An isoleucine on one of the target's strands sat at the heart of this site, touched by both a helix and a strand of the starting binder. The target was an unannotated protein from Actinomycetes, possibly a single domain of it, and the design was a 70-residue minibinder. Every structure and outcome here was computed, and nothing was measured.

Target sequence: MPFLRKSSCPSIVNTCSIAATVGLPSRAVYSASKGAVMSLTLAMAADAVKEKIRVNCVNPGTADTPWIGRLLAQASDPAAERESLQARQPMGRLVSPEEVASAIIYLANPAQGSTTGTVLAVDGGMHGLRLPR

Starting binder: QNTFQRIMSVARAVRADGRERELRFRDDDGIELRGVYSPSEDPNVVIARVYDENGNEIMLQIITFPDADQ

Co-folded model of the target and the binder:
């Protein structure tokens, strides 16, 4: 049997959001669209099984992107707003774009051959952790 | 061909020649999605930006192909 990496197939990673699984005020339409991305991921994964192509998604929390910089520029107190965004995540900091990219690489890696139809949170614990007050 | 097979066909074409391509999906309910499939810095990675009918980007897809020469 040839070993030209034939067992390695393409993989797909969709970007979703913590908003698909956690209720955020004033984000109903955004959250609905991200719920659809999660459902689409599952449907595509099912369609892809017989072709041995894996389909997964990542759910980032609040990531430190240029868009966040523009949002903060419109805030009356940017430092306080940044602190508020960081505090939403149990780890107390924004998610870095590099952390999201690393999760995508993990899911795309052929070594993850049994991982399909999965939702991977990259959110500093936001979806699942409740810390004592 | 189902939507997944259409996506893979377009992504393979983008990987092969490096030319951006567009794919439109419209269901019987009139909902239309538009995917723009582009090369990336990695020749084995195709990136798709998917838009709703109002032009809002709703999803980024990262399609990674294996390196057949390794």
């Amino acid at each position: 049997m040839p070993f030209l990496r034939k067992s390695s197939c393409p993989s797909i990673v969709n970007t979703c959001s913590i908003a698909a699984t956690v209720g955020l005020p004033s984000r109903a339409v955004y959250s609905a669209s991200k719920g659809a991305v999660m459902s689409l991921t599952l449907a595509m994964a099912a369609d892809a099984v017989k072709e041995k192509i894996r389909v997964n998604c990542v759910n980032p929390g609040t990531a430190d992107t240029p868009w966040i910089g523009r949002l903060l520029a419109q805030a009356s107190d940017p430092a306080a707003e940044r602190e508020s965004l960081q505090a939403r995540q149990p780890m107390g900091r924004l998610v870095s774009p590099e952390e999201v990219a690393s999760a995508i690489i993990y899911l795309a890696n052929p070594a993850q051959g049994s991982t399909t139809g999965t939702v991977l949170a990259v959110d500093g614990g936001m979806h699942g952790l409740r810390l004592p007050r | 061909q189902n939507t997944f097979q259409r996506i893979m066909s377009v992504a393979r074409a983008v990987r092969a020649d490096g030319r951006e391509r567009e794919l439109r999906f419209r269901d019987d309910d009139g909902i239309e999605l538009r995917g723009v499939y582009s090369p990336s810095e990695d020749p084995n990675v195709v990136i798709a930006r998917v838009y709703d009918e109002n032009g809002n980007e709703i999803m980024l897809q990262i399609i990674t192909f294996p390196d057949a020469d390794q």

That isoleucine was the target's Ile12. The binder's fourth strand paired with the strand carrying it, through backbone hydrogen bonds to the target's Ser11, Val13 and Thr15. Alongside, the binder's helix laid Phe4, Ile7 and Met8 across a patch that included the target's Ile12, Met44 and Ile53.

## Candidate 1: positions 62 and 67

Changing the binder's Ile62 to Asp and Asp67 to Tyr left predicted binding about the same. Asp62 kept the backbone bond to the target's Val13 and still lay against its Ile104, while residue 67 only grazed the target in either form. Backbone pairing needs no particular side chain, which may explain the tolerance.

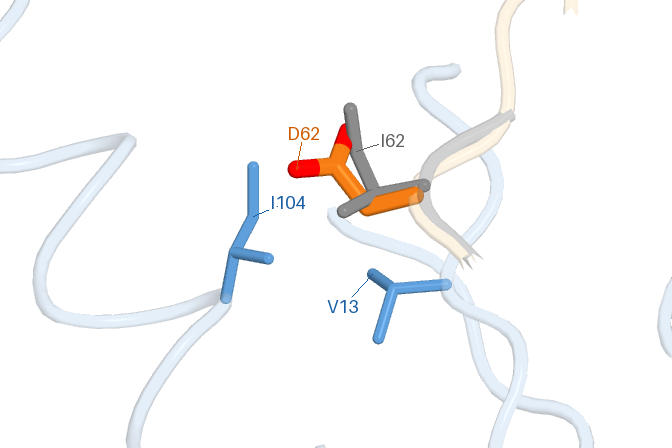
Ile62 to Asp beside the target's Val13 and Ile104, with the old side chain gray, the new one orange and target residues blue. In every panel, a dashed line is a polar contact in that particular model; a bond that most other predictions lack is treated as absent in the text.

## Candidate 2: position 28

Asp28 to Pro made no real difference in the prediction. Neither residue had a lasting contact with the target, and this binder loop apparently accepted proline's stiffer backbone.

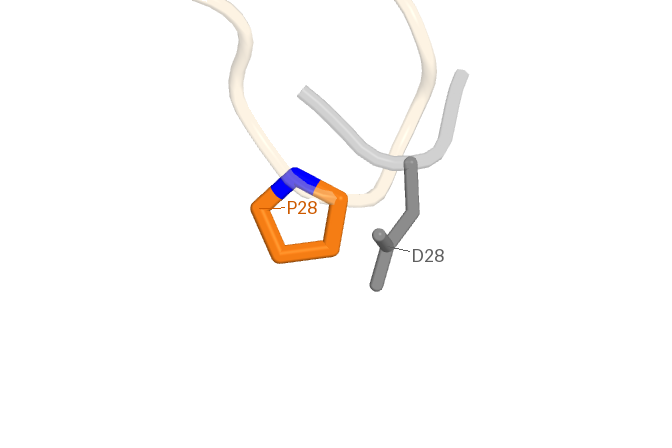
Asp28 to Pro, with the old binder overlaid on the new pose and no target residue near enough to draw.

## Candidate 3: positions 60 and 65

With Leu60 to Asn and Phe65 to Met, computed binding held roughly steady. Asn60 preserved leucine's contacts with the target's Thr15, but Met65 let go of its Pro10. Gains elsewhere, including a hydrogen bond from the binder's Asn2 to the target's Glu51, may have offset the lost packing.

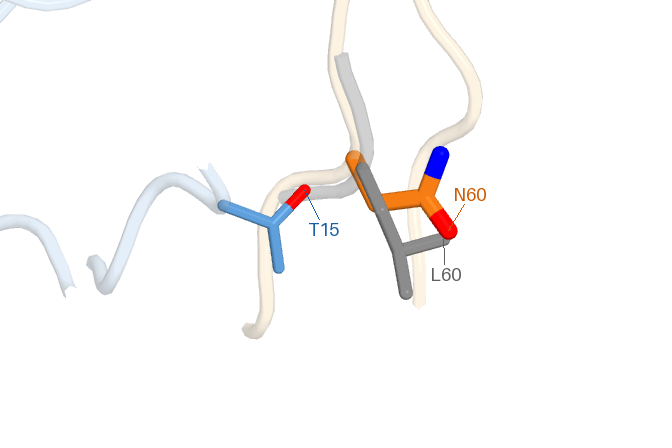
Leu60 to Asn beside the target's Thr15.

## Candidate 4: position 64

Thr64 to Val came out about level with the running best, still the starting design. Valine has a methyl where threonine has a hydroxyl, and it added a nonpolar contact with the target's Ala108 while keeping the backbone bond to its Ser11. That alone brought no clear benefit.

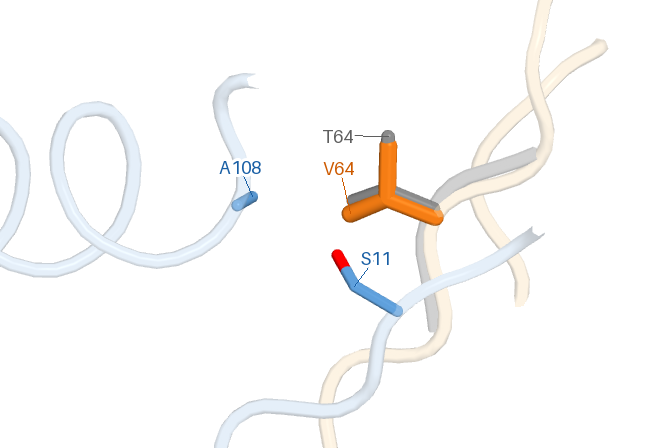
Thr64 to Val with the target's Ser11 and Ala108.

## Candidate 5: positions 5 and 62

Together, Gln5 to Ala and Ile62 to Leu were predicted to diminish binding. Alanine could not make glutamine's hydrogen bond to the target's Glu51, and leucine, which branches farther from the backbone than isoleucine, no longer rested on the target's Ile104. Either loss could have mattered.

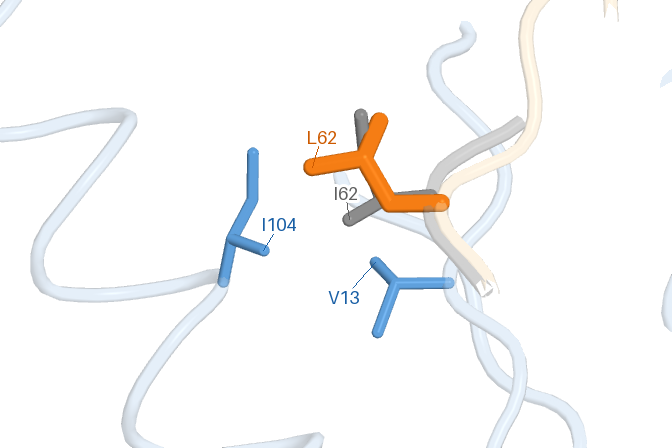
Ile62 to Leu near the target's Val13 and Ile104.

## Candidate 6: position 66

Pro66 to Tyr came out behind in the prediction. Proline had nestled against the target's loop of Ser8, Cys9 and Pro10. Tyrosine made a backbone bond to Cys9 but shifted its packing to the target's Ala108, Asn109 and Pro110, which suggested that the compact ring's fit against the loop was worth more.

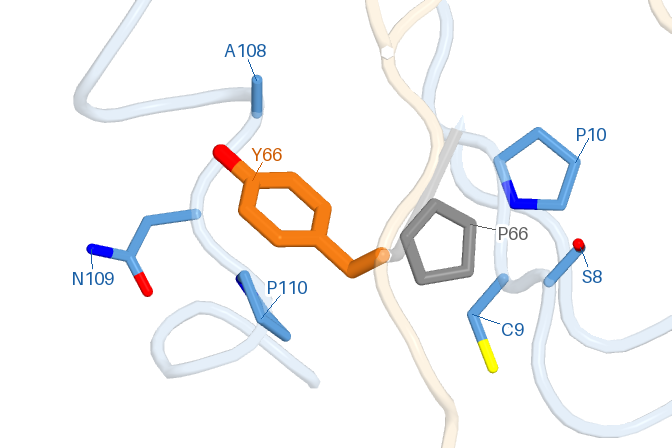
Pro66 to Tyr among the target's Ser8, Cys9, Pro10, Ala108, Asn109 and Pro110.

## Candidate 7: positions 48 and 64

Pairing Ala48 to Gly with Thr64 to Val was predicted to boost binding, and both replacements entered the running best. Val64 again reached the target's Ala108, while the binder's residue 48, on its third strand, had no stable target contact before or after. Since valine alone had been neutral, the glycine seemed to matter, by itself or in combination, though the contacts did not show how.

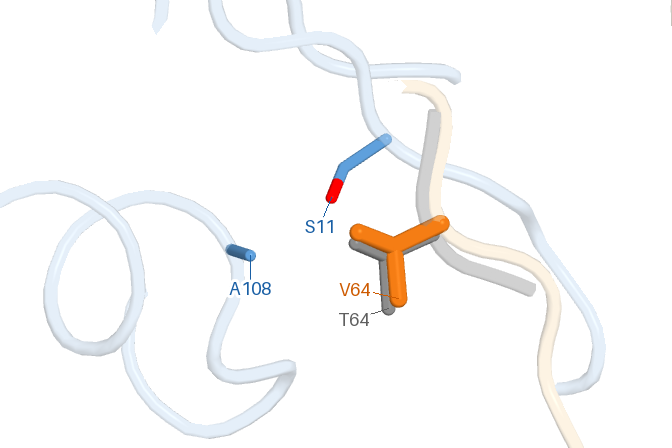
Thr64 to Val next to the target's Ser11 and Ala108.

## Candidate 8: positions 61 and 63

A binder carrying Gln61 to Thr and Ile63 to Phe was predicted to bind more weakly. Thr61 still hydrogen-bonded to the target's Asn14, and Phe63 still covered its Ile12. The losses lay elsewhere, including the contact between the binder's Ile7 and the target's Met44, so the pair may have altered how the binder was seated.

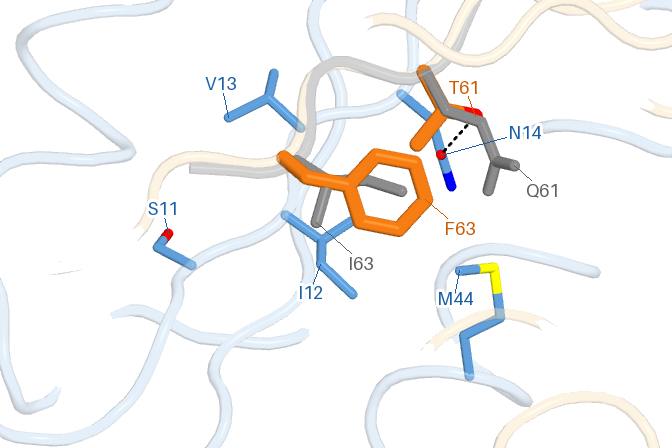
Gln61 to Thr and Ile63 to Phe facing the target's Ser11, Ile12, Val13, Asn14 and Met44.

## Candidate 9: position 61

Gln61 to Thr on its own sent computed binding down. The bond to the target's Asn14 survived, but the binder's Ile7 and Met8 lost touch with the target's Met44 and Ile12, respectively. Perhaps the shorter threonine could reach Asn14 only at the expense of helix packing.

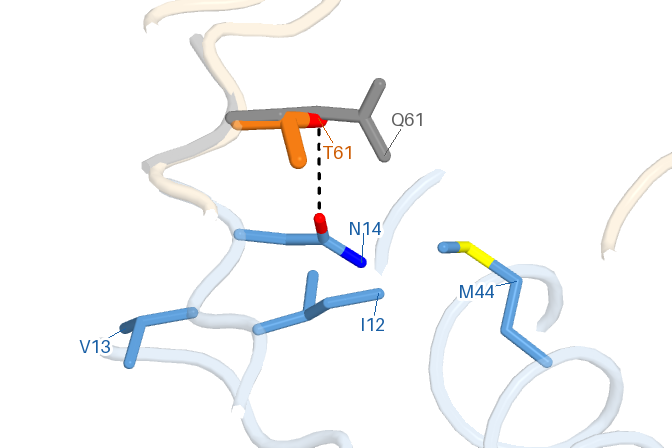
Gln61 to Thr with the target's Ile12, Val13, Asn14 and Met44.

## Candidate 10: positions 5 and 62

The combination of Gln5 to Ser and Ile62 to Met was expected to hurt. In the running best, Gln5 only brushed the target's Glu51, and serine did likewise. Met62 retained the contacts with the target's Val13 and Ile104, leaving the decline unexplained.

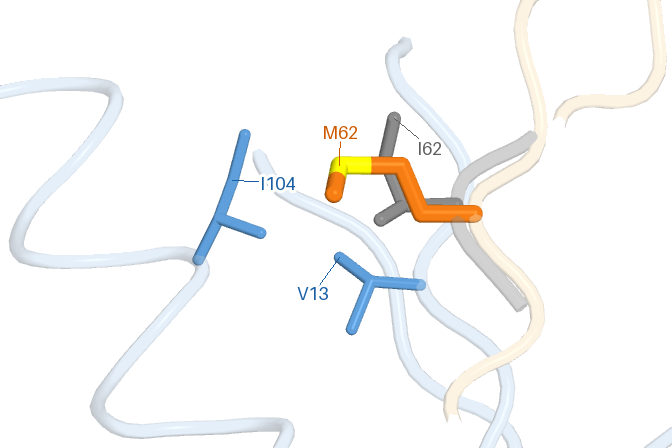
Ile62 to Met beside the target's Val13 and Ile104.

## Candidate 11: position 59

Met59 to Leu was predicted to diminish binding. Methionine had stretched across the target's Asn14, Val37 and Leu40, whereas leucine fell short of Leu40. A long, flexible side chain probably suited this gap between the target's strand and helix better than a shorter, branched one.

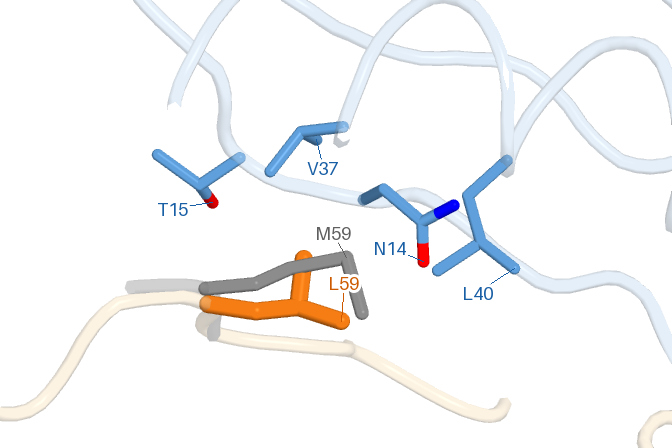
Met59 to Leu among the target's Asn14, Thr15, Val37 and Leu40.

## Candidate 12: positions 32 and 62

With Glu32 to Pro and Ile62 to Thr, computed binding went up, and both were carried forward. Threonine, branched close to the backbone like isoleucine and similarly at home in strands, kept the contacts with the target's Val13 and Ile104. The binder's residue 32 had no regular partner on the target in either form. The contacts did not account for the gain, and neither replacement could be credited alone.

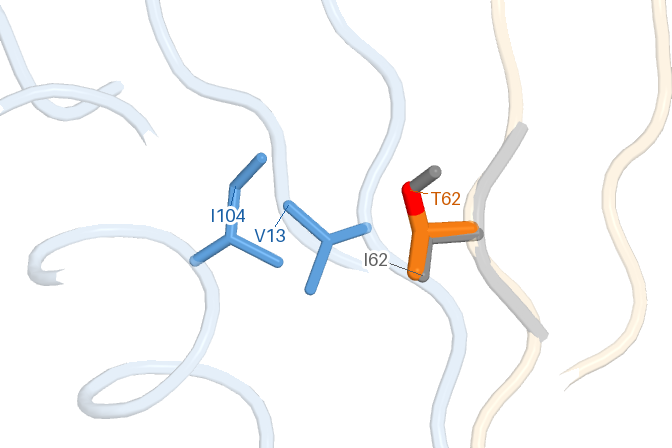
Ile62 to Thr with the target's Val13 and Ile104.

## Candidate 13: positions 12 and 65

Changing the binder's Arg12 to Pro and Phe65 to Lys put the design far behind in the prediction, and it could no longer be placed reliably on the target. Arg12 had only skimmed the target's Pro10 and Ile53, while Phe65 had leaned on Pro10. Proline may have disrupted the binder's helix, and a charged lysine may have been a poor substitute for the ring, but the effects could not be separated.

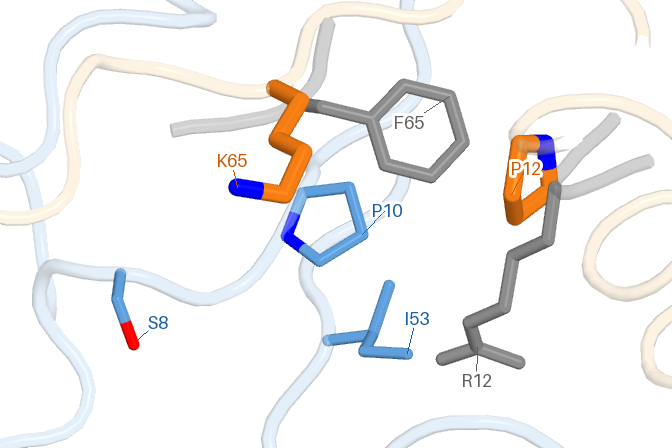
Arg12 to Pro and Phe65 to Lys with the target's Ser8, Pro10 and Ile53.

## Candidate 14: positions 60 and 61

Leu60 to His with Gln61 to Tyr gave a design predicted to bind far more weakly. His60 kept the backbone bond to the target's Thr15 but lost the packing there, and Tyr61 traded the hydrogen bond to the target's Asn14 for packing against Ile12 and Asn14. The binder's Phe4 and Ile7 also parted from the target's Asp47 and Met44, respectively, hinting that the new rings had displaced the helix.

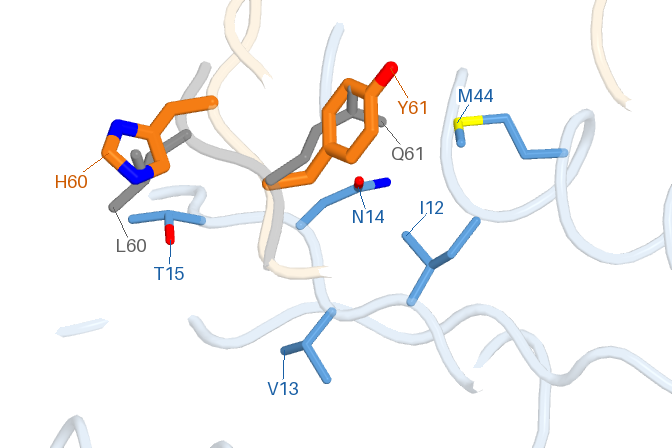
Leu60 to His and Gln61 to Tyr facing the target's Ile12, Val13, Asn14, Thr15 and Met44.

## Candidate 15: position 28

Asp28 to Pro, now made in the updated running best, again left predicted binding essentially unchanged. As before, neither version of this loop residue consistently met the target.

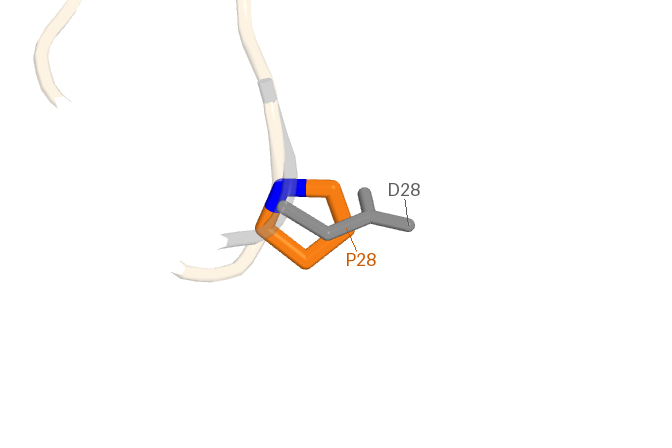
Asp28 to Pro, with no target residue close enough to show.

## Candidate 16: position 64

Val64 to Ser was expected neither to help nor to hurt, so valine stayed. Serine gave up the contact with the target's Ala108 but held the backbone bond to its Ser11, another sign that touching Ala108 counted for little.

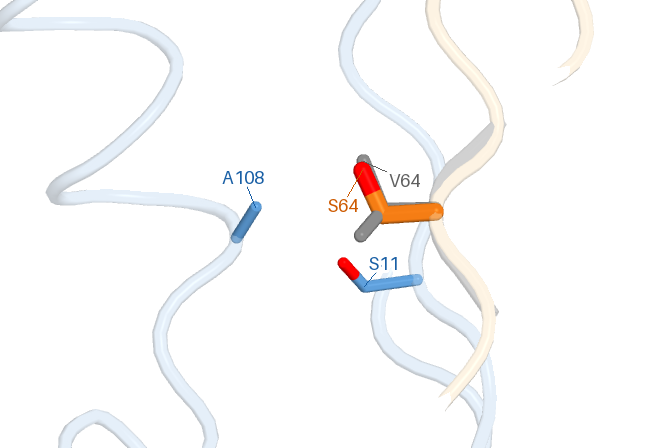
Val64 to Ser near the target's Ser11 and Ala108.

## Candidate 17: position 4

Phe4 to Tyr brought computed binding down. The ring still sat among the target's Ile12, Asp47, Ala48, Glu51 and Ile53, and its new hydroxyl even hydrogen-bonded to Glu51. Possibly that bond did not repay the cost of taking polar groups out of water.

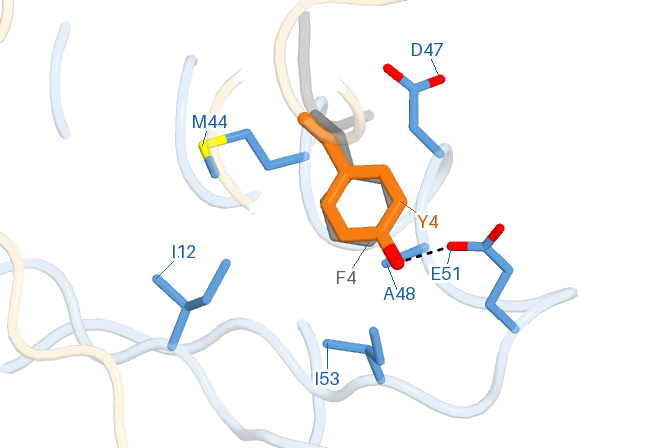
Phe4 to Tyr surrounded by the target's Ile12, Met44, Asp47, Ala48, Glu51 and Ile53.

## Candidate 18: position 47

The binder's Ile47 to Leu came out ahead in the prediction and was kept. Neither side chain steadily engaged the target, but the binder's Ile58 exchanged a backbone hydrogen bond to the target's Lys34 for one with the backbone of its Ser17. A small rearrangement within the binder may thus have extended the strand pairing.

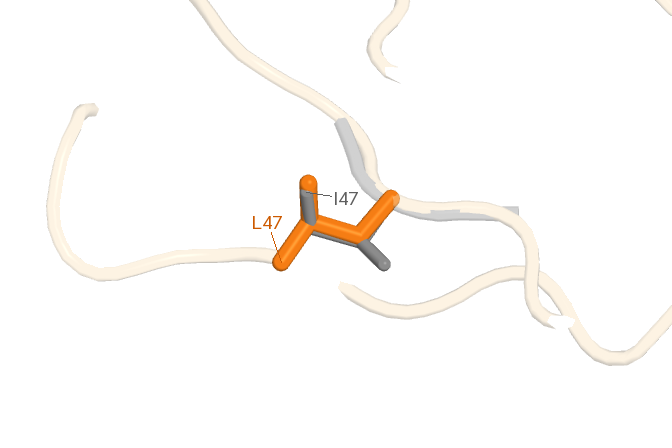
Ile47 to Leu, with no target residue near enough to appear.

## What the target wanted

Candidate 18 was the best design overall and came out far ahead of the start in the prediction, with a confidently modelled interface. It carried Glu32 to Pro, Ile47 to Leu, Ala48 to Gly, Ile62 to Thr and Thr64 to Val.

Final binder: QNTFQRIMSVARAVRADGRERELRFRDDDGIPLRGVYSPSEDPNVVLGRVYDENGNEIMLQTIVFPDADQ

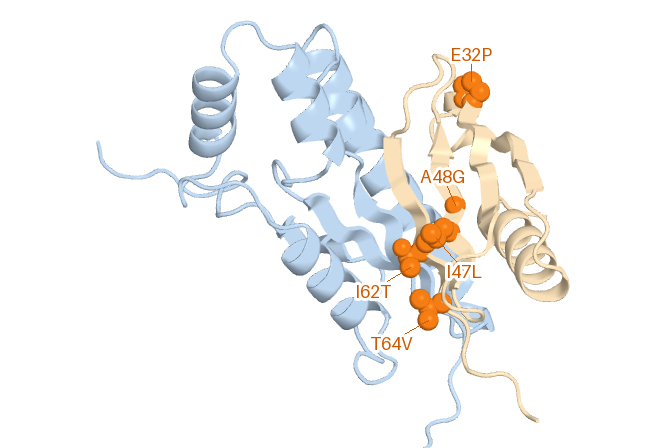
The final complex, with the target pale blue, the binder pale orange and side chains that differ from the start as orange spheres.

The predictions favored a binder strand whose residues 58, 60, 62 and 64 paired with the backbone of the target's Ser17, Thr15, Val13 and Ser11. Side chains there had some freedom: Leu or Asn served at 60, and Thr, Val or Ser at 64. Designs with Ile, Asp or Thr at 62 held level or advanced, while those with Leu or Met fell behind, although both of those also lacked the binder's Gln5.

Other binder positions looked more demanding. The predictions favored a long, flexible Met59 reaching the target's Leu40, a long, polar Gln61 bonding to its Asn14, and a compact Pro66 against its loop. Around the target's Ile12, they favored a plain aromatic ring at Phe4, with the nonpolar Ile7, Met8 and Ile63 completing the binder's side of that patch.

The things to avoid were tyrosine at binder positions 4 and 66, shorter side chains at 59 and 61 and, on the less certain evidence of paired replacements, proline in the helix or bulky rings at 60 and 61. Every predicted gain included a replacement with no lasting target contact, so the predictions favored preserving the main contacts while adjusting the binder strands that supported them.